# Substitutions in a minibinder against a galectin

The target is a galectin from Archelosauria, possibly a single domain of the protein.

Target sequence: MGKEAEGLQEKDIESRGEQSRPGGRSQVLHGNQPTRPFPEEPSHWQEKFEIFNLDMKTGDTLKVKGKISDDADSFSINLGCSSSDLALHFNPRFSESVIVCNSRCSKAWQTEHRDNHLCFSKGSTIKVIIEMLADKFQVKLPDGHEVEFPNRHCYNKISYMSVKGGFRVTSFKLD

Starting binder sequence: QSKKKRVTIIQPDGEVVELEFPEGQLTLTEENKRKLAKAGLDISPAVLFRSPDLKIIFERSPSNQ

Predicted complex (target, then binder):
Amino acid sequence: MGKEAEGLQEKDIESRGEQSRPGGRSQVLHGNQPTRPFPEEPSHWQEKFEIFNLDMKTGDTLKVKGKISDDADSFSINLGCSSSDLALHFNPRFSESVIVCNSRCSKAWQTEHRDNHLCFSKGSTIKVIIEMLADKFQVKLPDGHEVEFPNRHCYNKISYMSVKGGFRVTSFKLD
Amino acid sequence: QSKKKRVTIIQPDGEVVELEFPEGQLTLTEENKRKLAKAGLDISPAVLFRSPDLKIIFERSPSNQ
């Protein structure tokens, strides 16, 4: 079957419009259980994970682990002092096969940096390691490649973080 | 002695998980671990104990943000 049984599933699914909801068949009891598998269908989960009053400082390393949804177009990890003011916007884009980094000041995006070394794919579980230095951020990808981005506004403390898009955070560690 | 640190986790369904830590706490209690596991997060102590009144919000929205 790699069959386009999709068509059949579509018809089968009509009575299961709810099927795209978490509540798939046998493995879903409530849908609210921590860390449970996704349904068999492609996932369309999008999450926004926000942390306020974070205390990340120059010299710290942040490790973020999570699962990329099967249908993700992109996700971003954002570090700054608010959603309007970001020292680092780290934005892997699967649709464009590129990692875009930027900063944001008073709601205005600044000049993009682009890195074509997108070494991970939709549906995978990854860990991204972000080191904050006085003059730059270094983001280590799963294969060891580093993406560098300047600390344009000389942040010495990050008090806000968000993760947006098709990436569900499962681990968040600061050293 | 009332320099408590608080963690508030707002889950996608609107439920709130709250933890309080006295200043100086360096390790998670079993109750702390149980509450964090309910939220589905593995968070290091440095994140939890360094920050005053840490707040974590999950929102789940339709695809294609």

All structures and binding changes described here are computed predictions, not measurements.

## S44→D

Binder loop residue S44 pairs its backbone with target F172, rests against K173 and hydrogen-bonds to the backbone of L174. Does S44→D help, hurt or make no difference?

It is predicted to hurt, so the starting design remains the current lead. Aspartate keeps the F172 and K173 contacts but loses the L174 bond, probably because it lacks serine's hydroxyl donor. The salt bridge from binder D42 to target K173 also disappears.

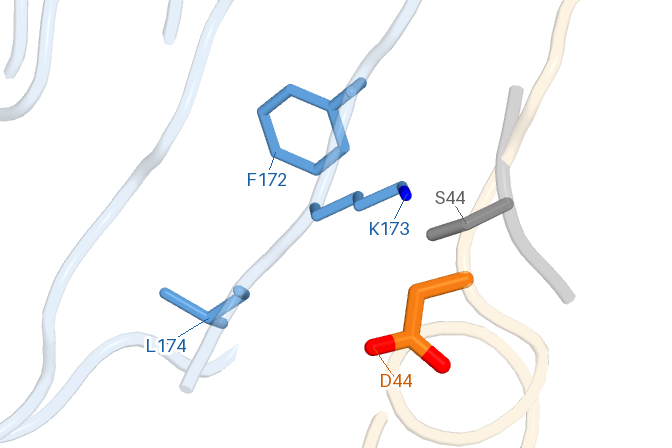
S44→D beside target F172, K173 and L174, with the old side chain gray, the new one orange and target residues blue. Dashes in these pictures mark polar contacts in a single prediction; the description keeps to bonds found in a majority of the models.

## D53→E

Binder D53, in the third strand, hydrogen-bonds through its backbone to target N53. Is D53→E a gain-of-affinity substitution?

Yes, predicted affinity improves, and this variant becomes the current lead. The bond is unchanged, so the contacts do not explain the gain. Glutamate's greater tendency to form strands may contribute.

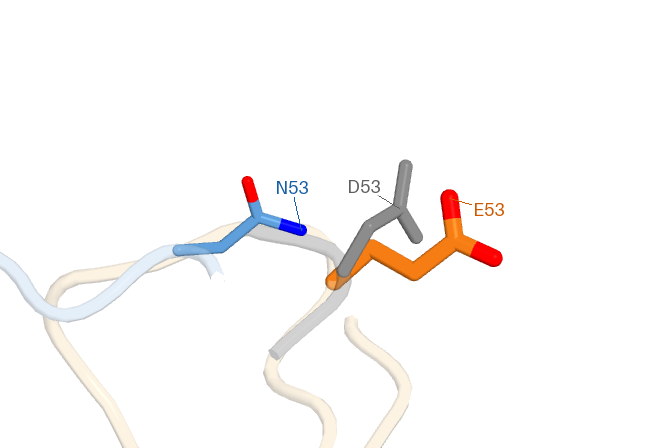
D53→E with target N53.

## R60→L

Further along that strand, binder R60 forms a salt bridge with target E47 and lies against the like-charged R168. Does R60→L weaken the binder's hold?

Yes, the modelled hold weakens, and arginine stays. Leucine packs against target W45 and E47 but cannot form the salt bridge, which seems to be worth more than relief from repulsion by R168.

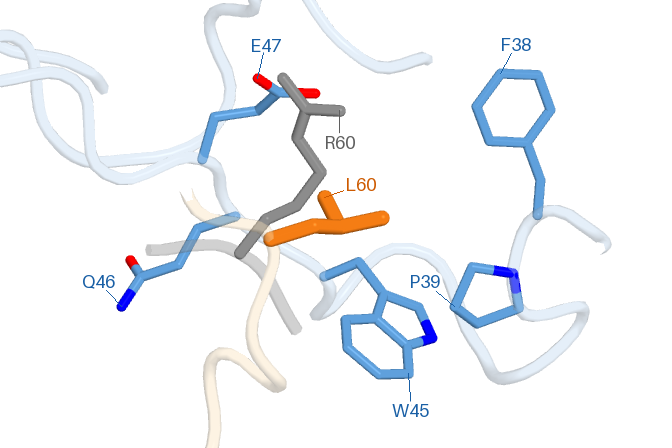
R60→L near target W45, Q46 and E47, with the old binder laid onto the new pose.

## L26→E

Binder L26 sits in a loop and has no lasting contact with the target. Is L26→E helpful, harmful or neutral?

It is predicted to help, and the current lead now carries it along with D53→E. Glutamate makes no steady contact either, though binder S63 gains a backbone hydrogen bond with target H44. The effect is probably indirect, perhaps because a charged side chain suits this loop better.

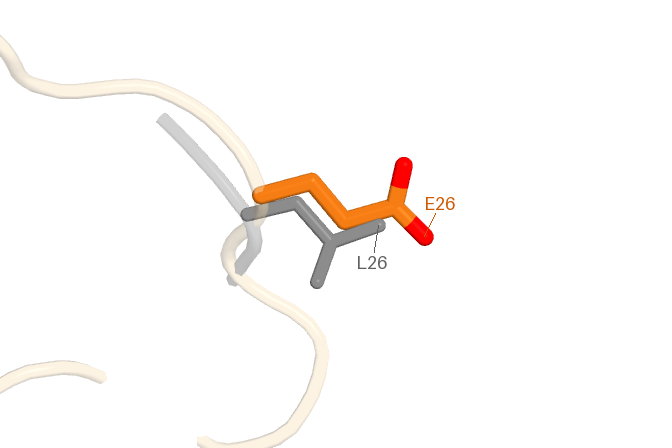
L26→E, with no target residue close enough to be drawn.

## I56→D

Binder I56, in the third strand, packs against target F49 and I51. Does I56→D raise affinity?

No, predicted affinity falls sharply, and isoleucine is kept. The variant has no reliable modelled placement on the target. Burying a charge against these hydrophobic residues is likely to be costly, and aspartate is also a poor strand former.

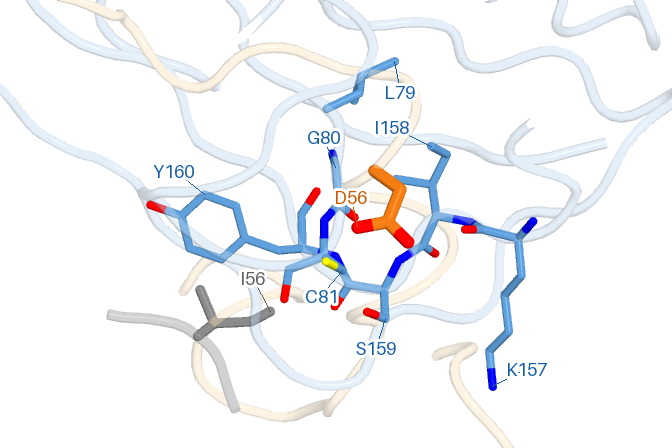
I56→D with the variant laid onto the earlier design's pose, showing target L79 to C81 and K157 to Y160.

## E53→N

In the current lead, binder E53 makes the backbone hydrogen bond to target N53. Does E53→N loosen the binder's grip?

Yes, the predicted grip is looser, so glutamate stays. The bond survives, leaving no explanation in the contacts. Like aspartate, asparagine is shorter than glutamate and less suited to a strand, which may matter here.

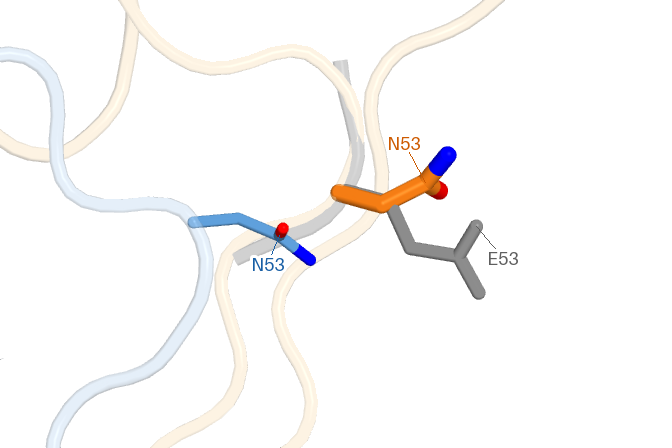
Binder E53→N with target N53.

## R50→E

From the second helix, binder R50 forms a salt bridge with target D60, hydrogen-bonds to the backbone of D55 and packs against D55 and L174. How would you rate R50→E: better, worse or level?

It is far worse in the prediction and is dropped. Glutamate loses these interactions and brings a negative charge close to target D55, while binder A46 loses contact with L174. The reversed charge probably turns attraction to this acidic patch into repulsion.

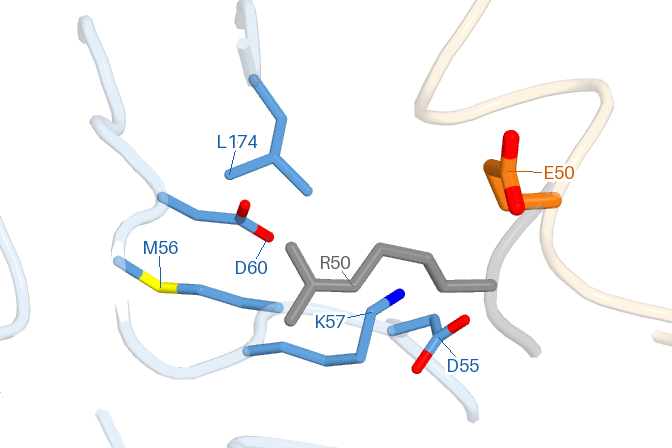
R50→E among target D55, M56, K57, D60 and L174.

## E59→R

Binder strand residue E59 pairs its backbone with target K48, packs against it and forms a salt bridge with it, but also lies near the like-charged E50. Does E59→R bring a gain in affinity?

No, predicted affinity is about the same, and the current lead stands. Arginine keeps only the backbone pairing. Losing the attraction to target K48 may be offset by removing the repulsion from E50.

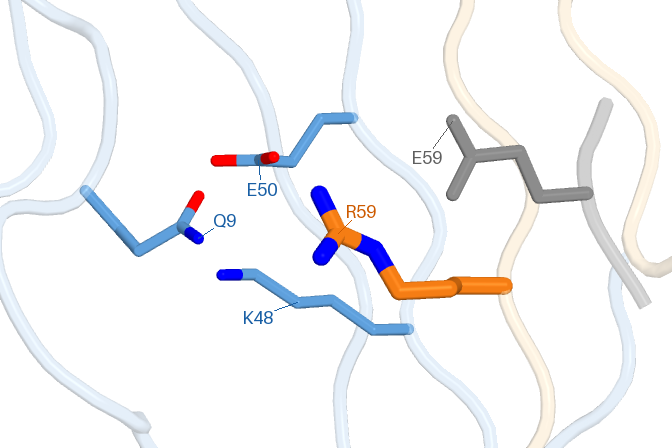
E59→R with target Q9, K48 and E50.

## E59→K

Lysine is another positive replacement for binder E59, the salt-bridge partner of target K48. Does E59→K reduce the hold on the target?

No, the computed hold is essentially unaffected, and E59 is retained. The binder shifts position, yet the backbone pairing with K48 persists. That pairing appears to matter more here than side-chain charge.

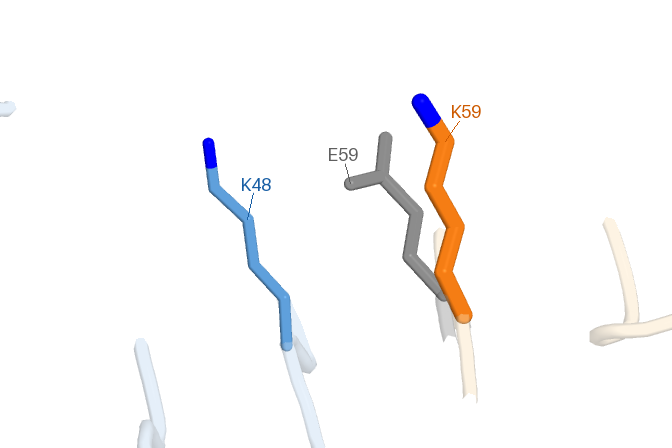
E59→K with target K48.

## E53→D

This substitution restores the original residue in place of binder E53, whose backbone bonds to target N53. Does E53→D help, hurt or change nothing?

It hurts predicted binding, so E53 remains. The backbone bond is again intact. Aspartate shares glutamate's charge yet fares worse, as asparagine does, which points to length or strand preference more than to charge alone.

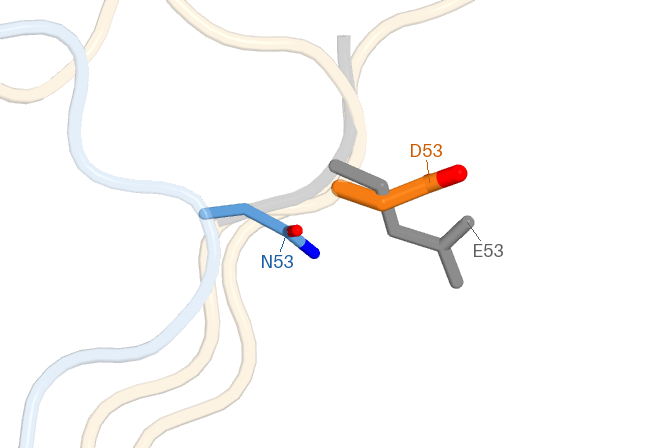
E53→D with target N53.

## R50→V

Binder R50 reaches target D55, D60 and L174, and valine is a short, uncharged replacement. Would R50→V increase affinity?

No, it lowers predicted affinity, though less than glutamate does, and arginine is kept. Valine still touches target D55 but loses the hydrogen bond, the salt bridge and the L174 contact. The binder shifts, bringing its I43 against target F172. Together, the variants at this position suggest that losing arginine is costly and adding a negative charge costs more.

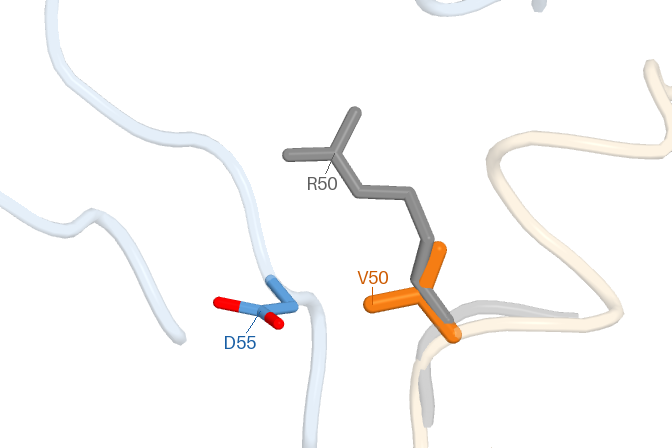
R50→V beside target D55, with the old binder laid onto the new pose.

## D42→Y

Binder loop residue D42 pairs its backbone with target T170 and F172, hydrogen-bonds and packs with S171, and forms a salt bridge with K173. Does D42→Y weaken the hold?

Yes, the modelled hold is much weaker, and aspartate stays. Tyrosine keeps the backbone pairing and lies against target S171 and K173, but the salt bridge and the S171 hydrogen bond are gone. A bulky ring is apparently a poor exchange for a small acid at this polar spot.

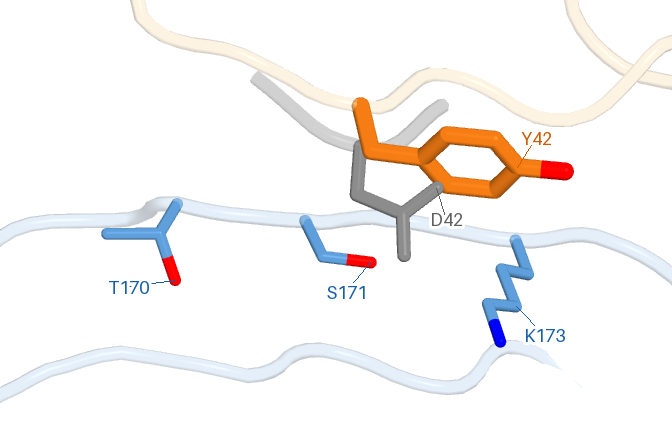
D42→Y with target T170, S171 and K173, the old binder laid onto the new pose.

## V47→A

Binder V47, in the second helix, packs against target F172 and L174. Is V47→A beneficial, detrimental or neutral?

It is predicted to be detrimental and is not kept. Alanine still touches target F172, as binder I43 now does, but both it and binder A46 lose contact with L174. The smaller side chain probably leaves this hydrophobic patch underfilled.

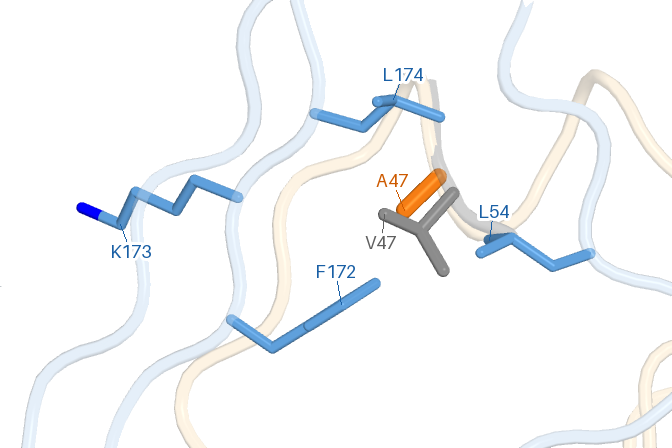
V47→A among target L54, F172, K173 and L174.

## F58→M

Binder strand residue F58 packs against target F49. Is F58→M a gain-of-affinity substitution?

Yes, computed affinity rises, and F58→M joins D53→E and L26→E in the current lead. Methionine packs against the same residue, so the contacts alone do not account for the gain. Its flexible side chain may fit against F49 more easily than a rigid ring does.

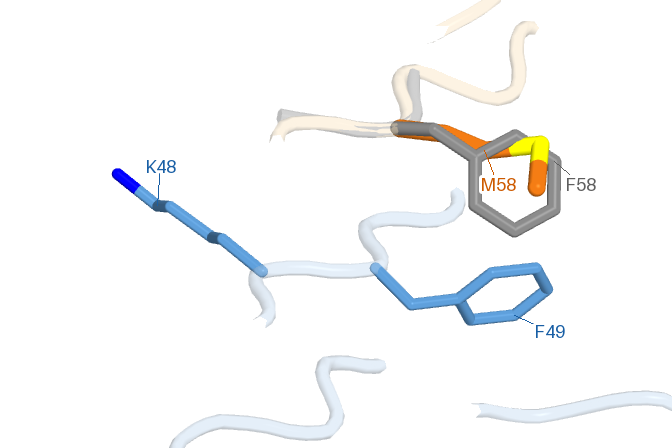
F58→M with target K48 and F49, the old binder laid onto the new pose.

## S61→N

Binder S61, in the third strand, pairs its backbone with target Q46. Does S61→N loosen the grip?

No, the predicted grip is about the same, and serine is retained. Asparagine keeps the pairing, and binder S63 picks up a backbone hydrogen bond to target H44. Either small polar residue seems to serve, probably because the contact runs through the backbone.

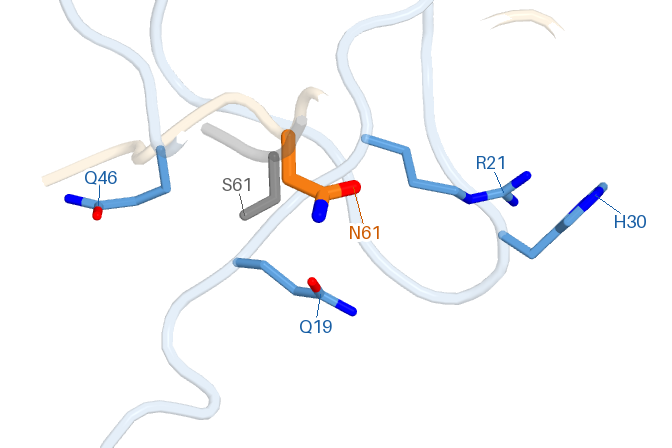
S61→N with target Q19, R21, H30 and Q46.

## S44→D with L26→E, D53→E and F58→M in place

In the current lead, binder S44 still contacts target F172 and K173 and hydrogen-bonds to the backbone of L174. In this setting, does S44→D help, hurt or make no difference?

It is again predicted to hurt, and serine stays. The L174 bond and the salt bridge from binder D42 to target K173 are lost as before. Binder A46 also leaves target L174, and binder I56 leaves target I51. The repeat supports a role for the serine hydroxyl in seating this loop.

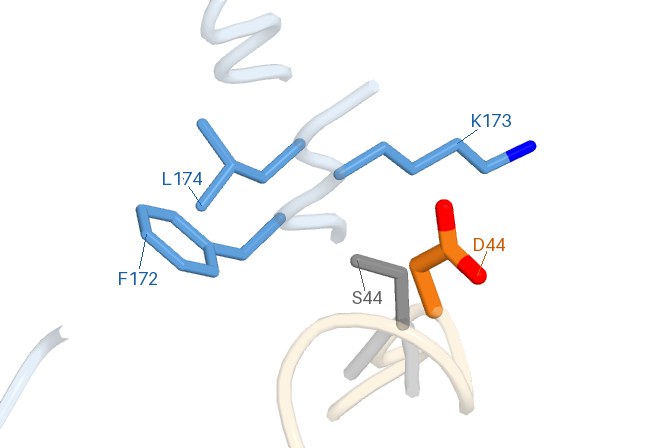
S44→D with target F172, K173 and L174.

## I57→M

Binder strand residue I57 pairs its backbone with target E50 and packs against F52. Does I57→M improve affinity?

No, predicted affinity is about level, and isoleucine is kept. Methionine makes the same contacts, suggesting that either hydrophobic side chain can cover target F52.

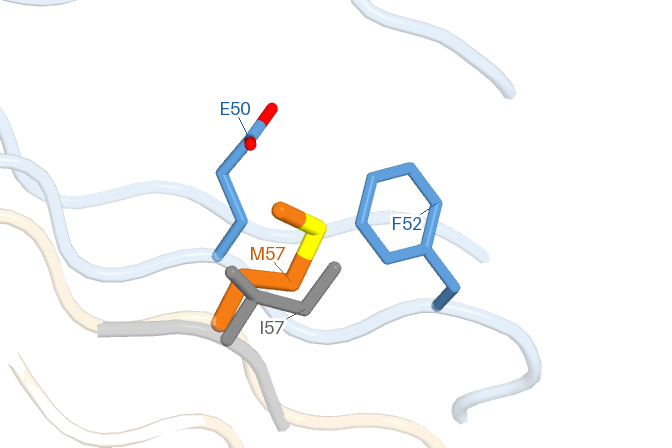
I57→M with target E50 and F52.

## The final design

The best design overall carries L26→E, D53→E and F58→M. It is predicted to bind far better than the starting design, with a confidently modelled interface.

Final binder sequence: QSKKKRVTIIQPDGEVVELEFPEGQETLTEENKRKLAKAGLDISPAVLFRSPELKIIMERSPSNQ

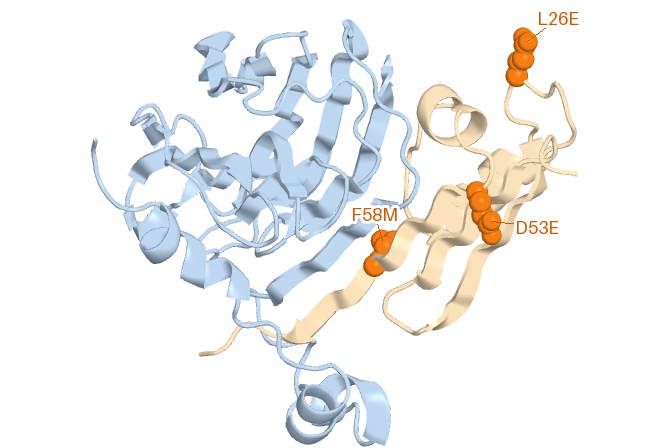
The final complex, with the target pale blue, the binder pale orange and the side chains that differ from the start as orange spheres.

## What this target wants from a binder

The predictions favor a binder that pairs its backbone with target strands: binder positions 55, 57, 59 and 61 with target F52, E50, K48 and Q46, and binder positions 42 and 44 with target T170 and F172. The side chains at 57, 59 and 61 tolerate the changes tried.

Hydrophobic target residues call for hydrophobic partners. The favored binder residues are I56 against F49 and I51, methionine over phenylalanine at 58 against F49, and valine over alanine at 47 against F172 and L174.

Around that core, the predictions favor binder R50 for target D55 and D60, binder R60 for E47, binder D42 for K173, and binder S44 for the L174 backbone. Glutamate is preferred at binder positions 53 and 26, for reasons the contacts leave open.

The changes to avoid most, judging by their predicted cost, are an acid at binder position 56 or 50 and tyrosine at 42. Aspartate at 44, and trading either interface arginine for an aliphatic residue, carry smaller but clear predicted penalties.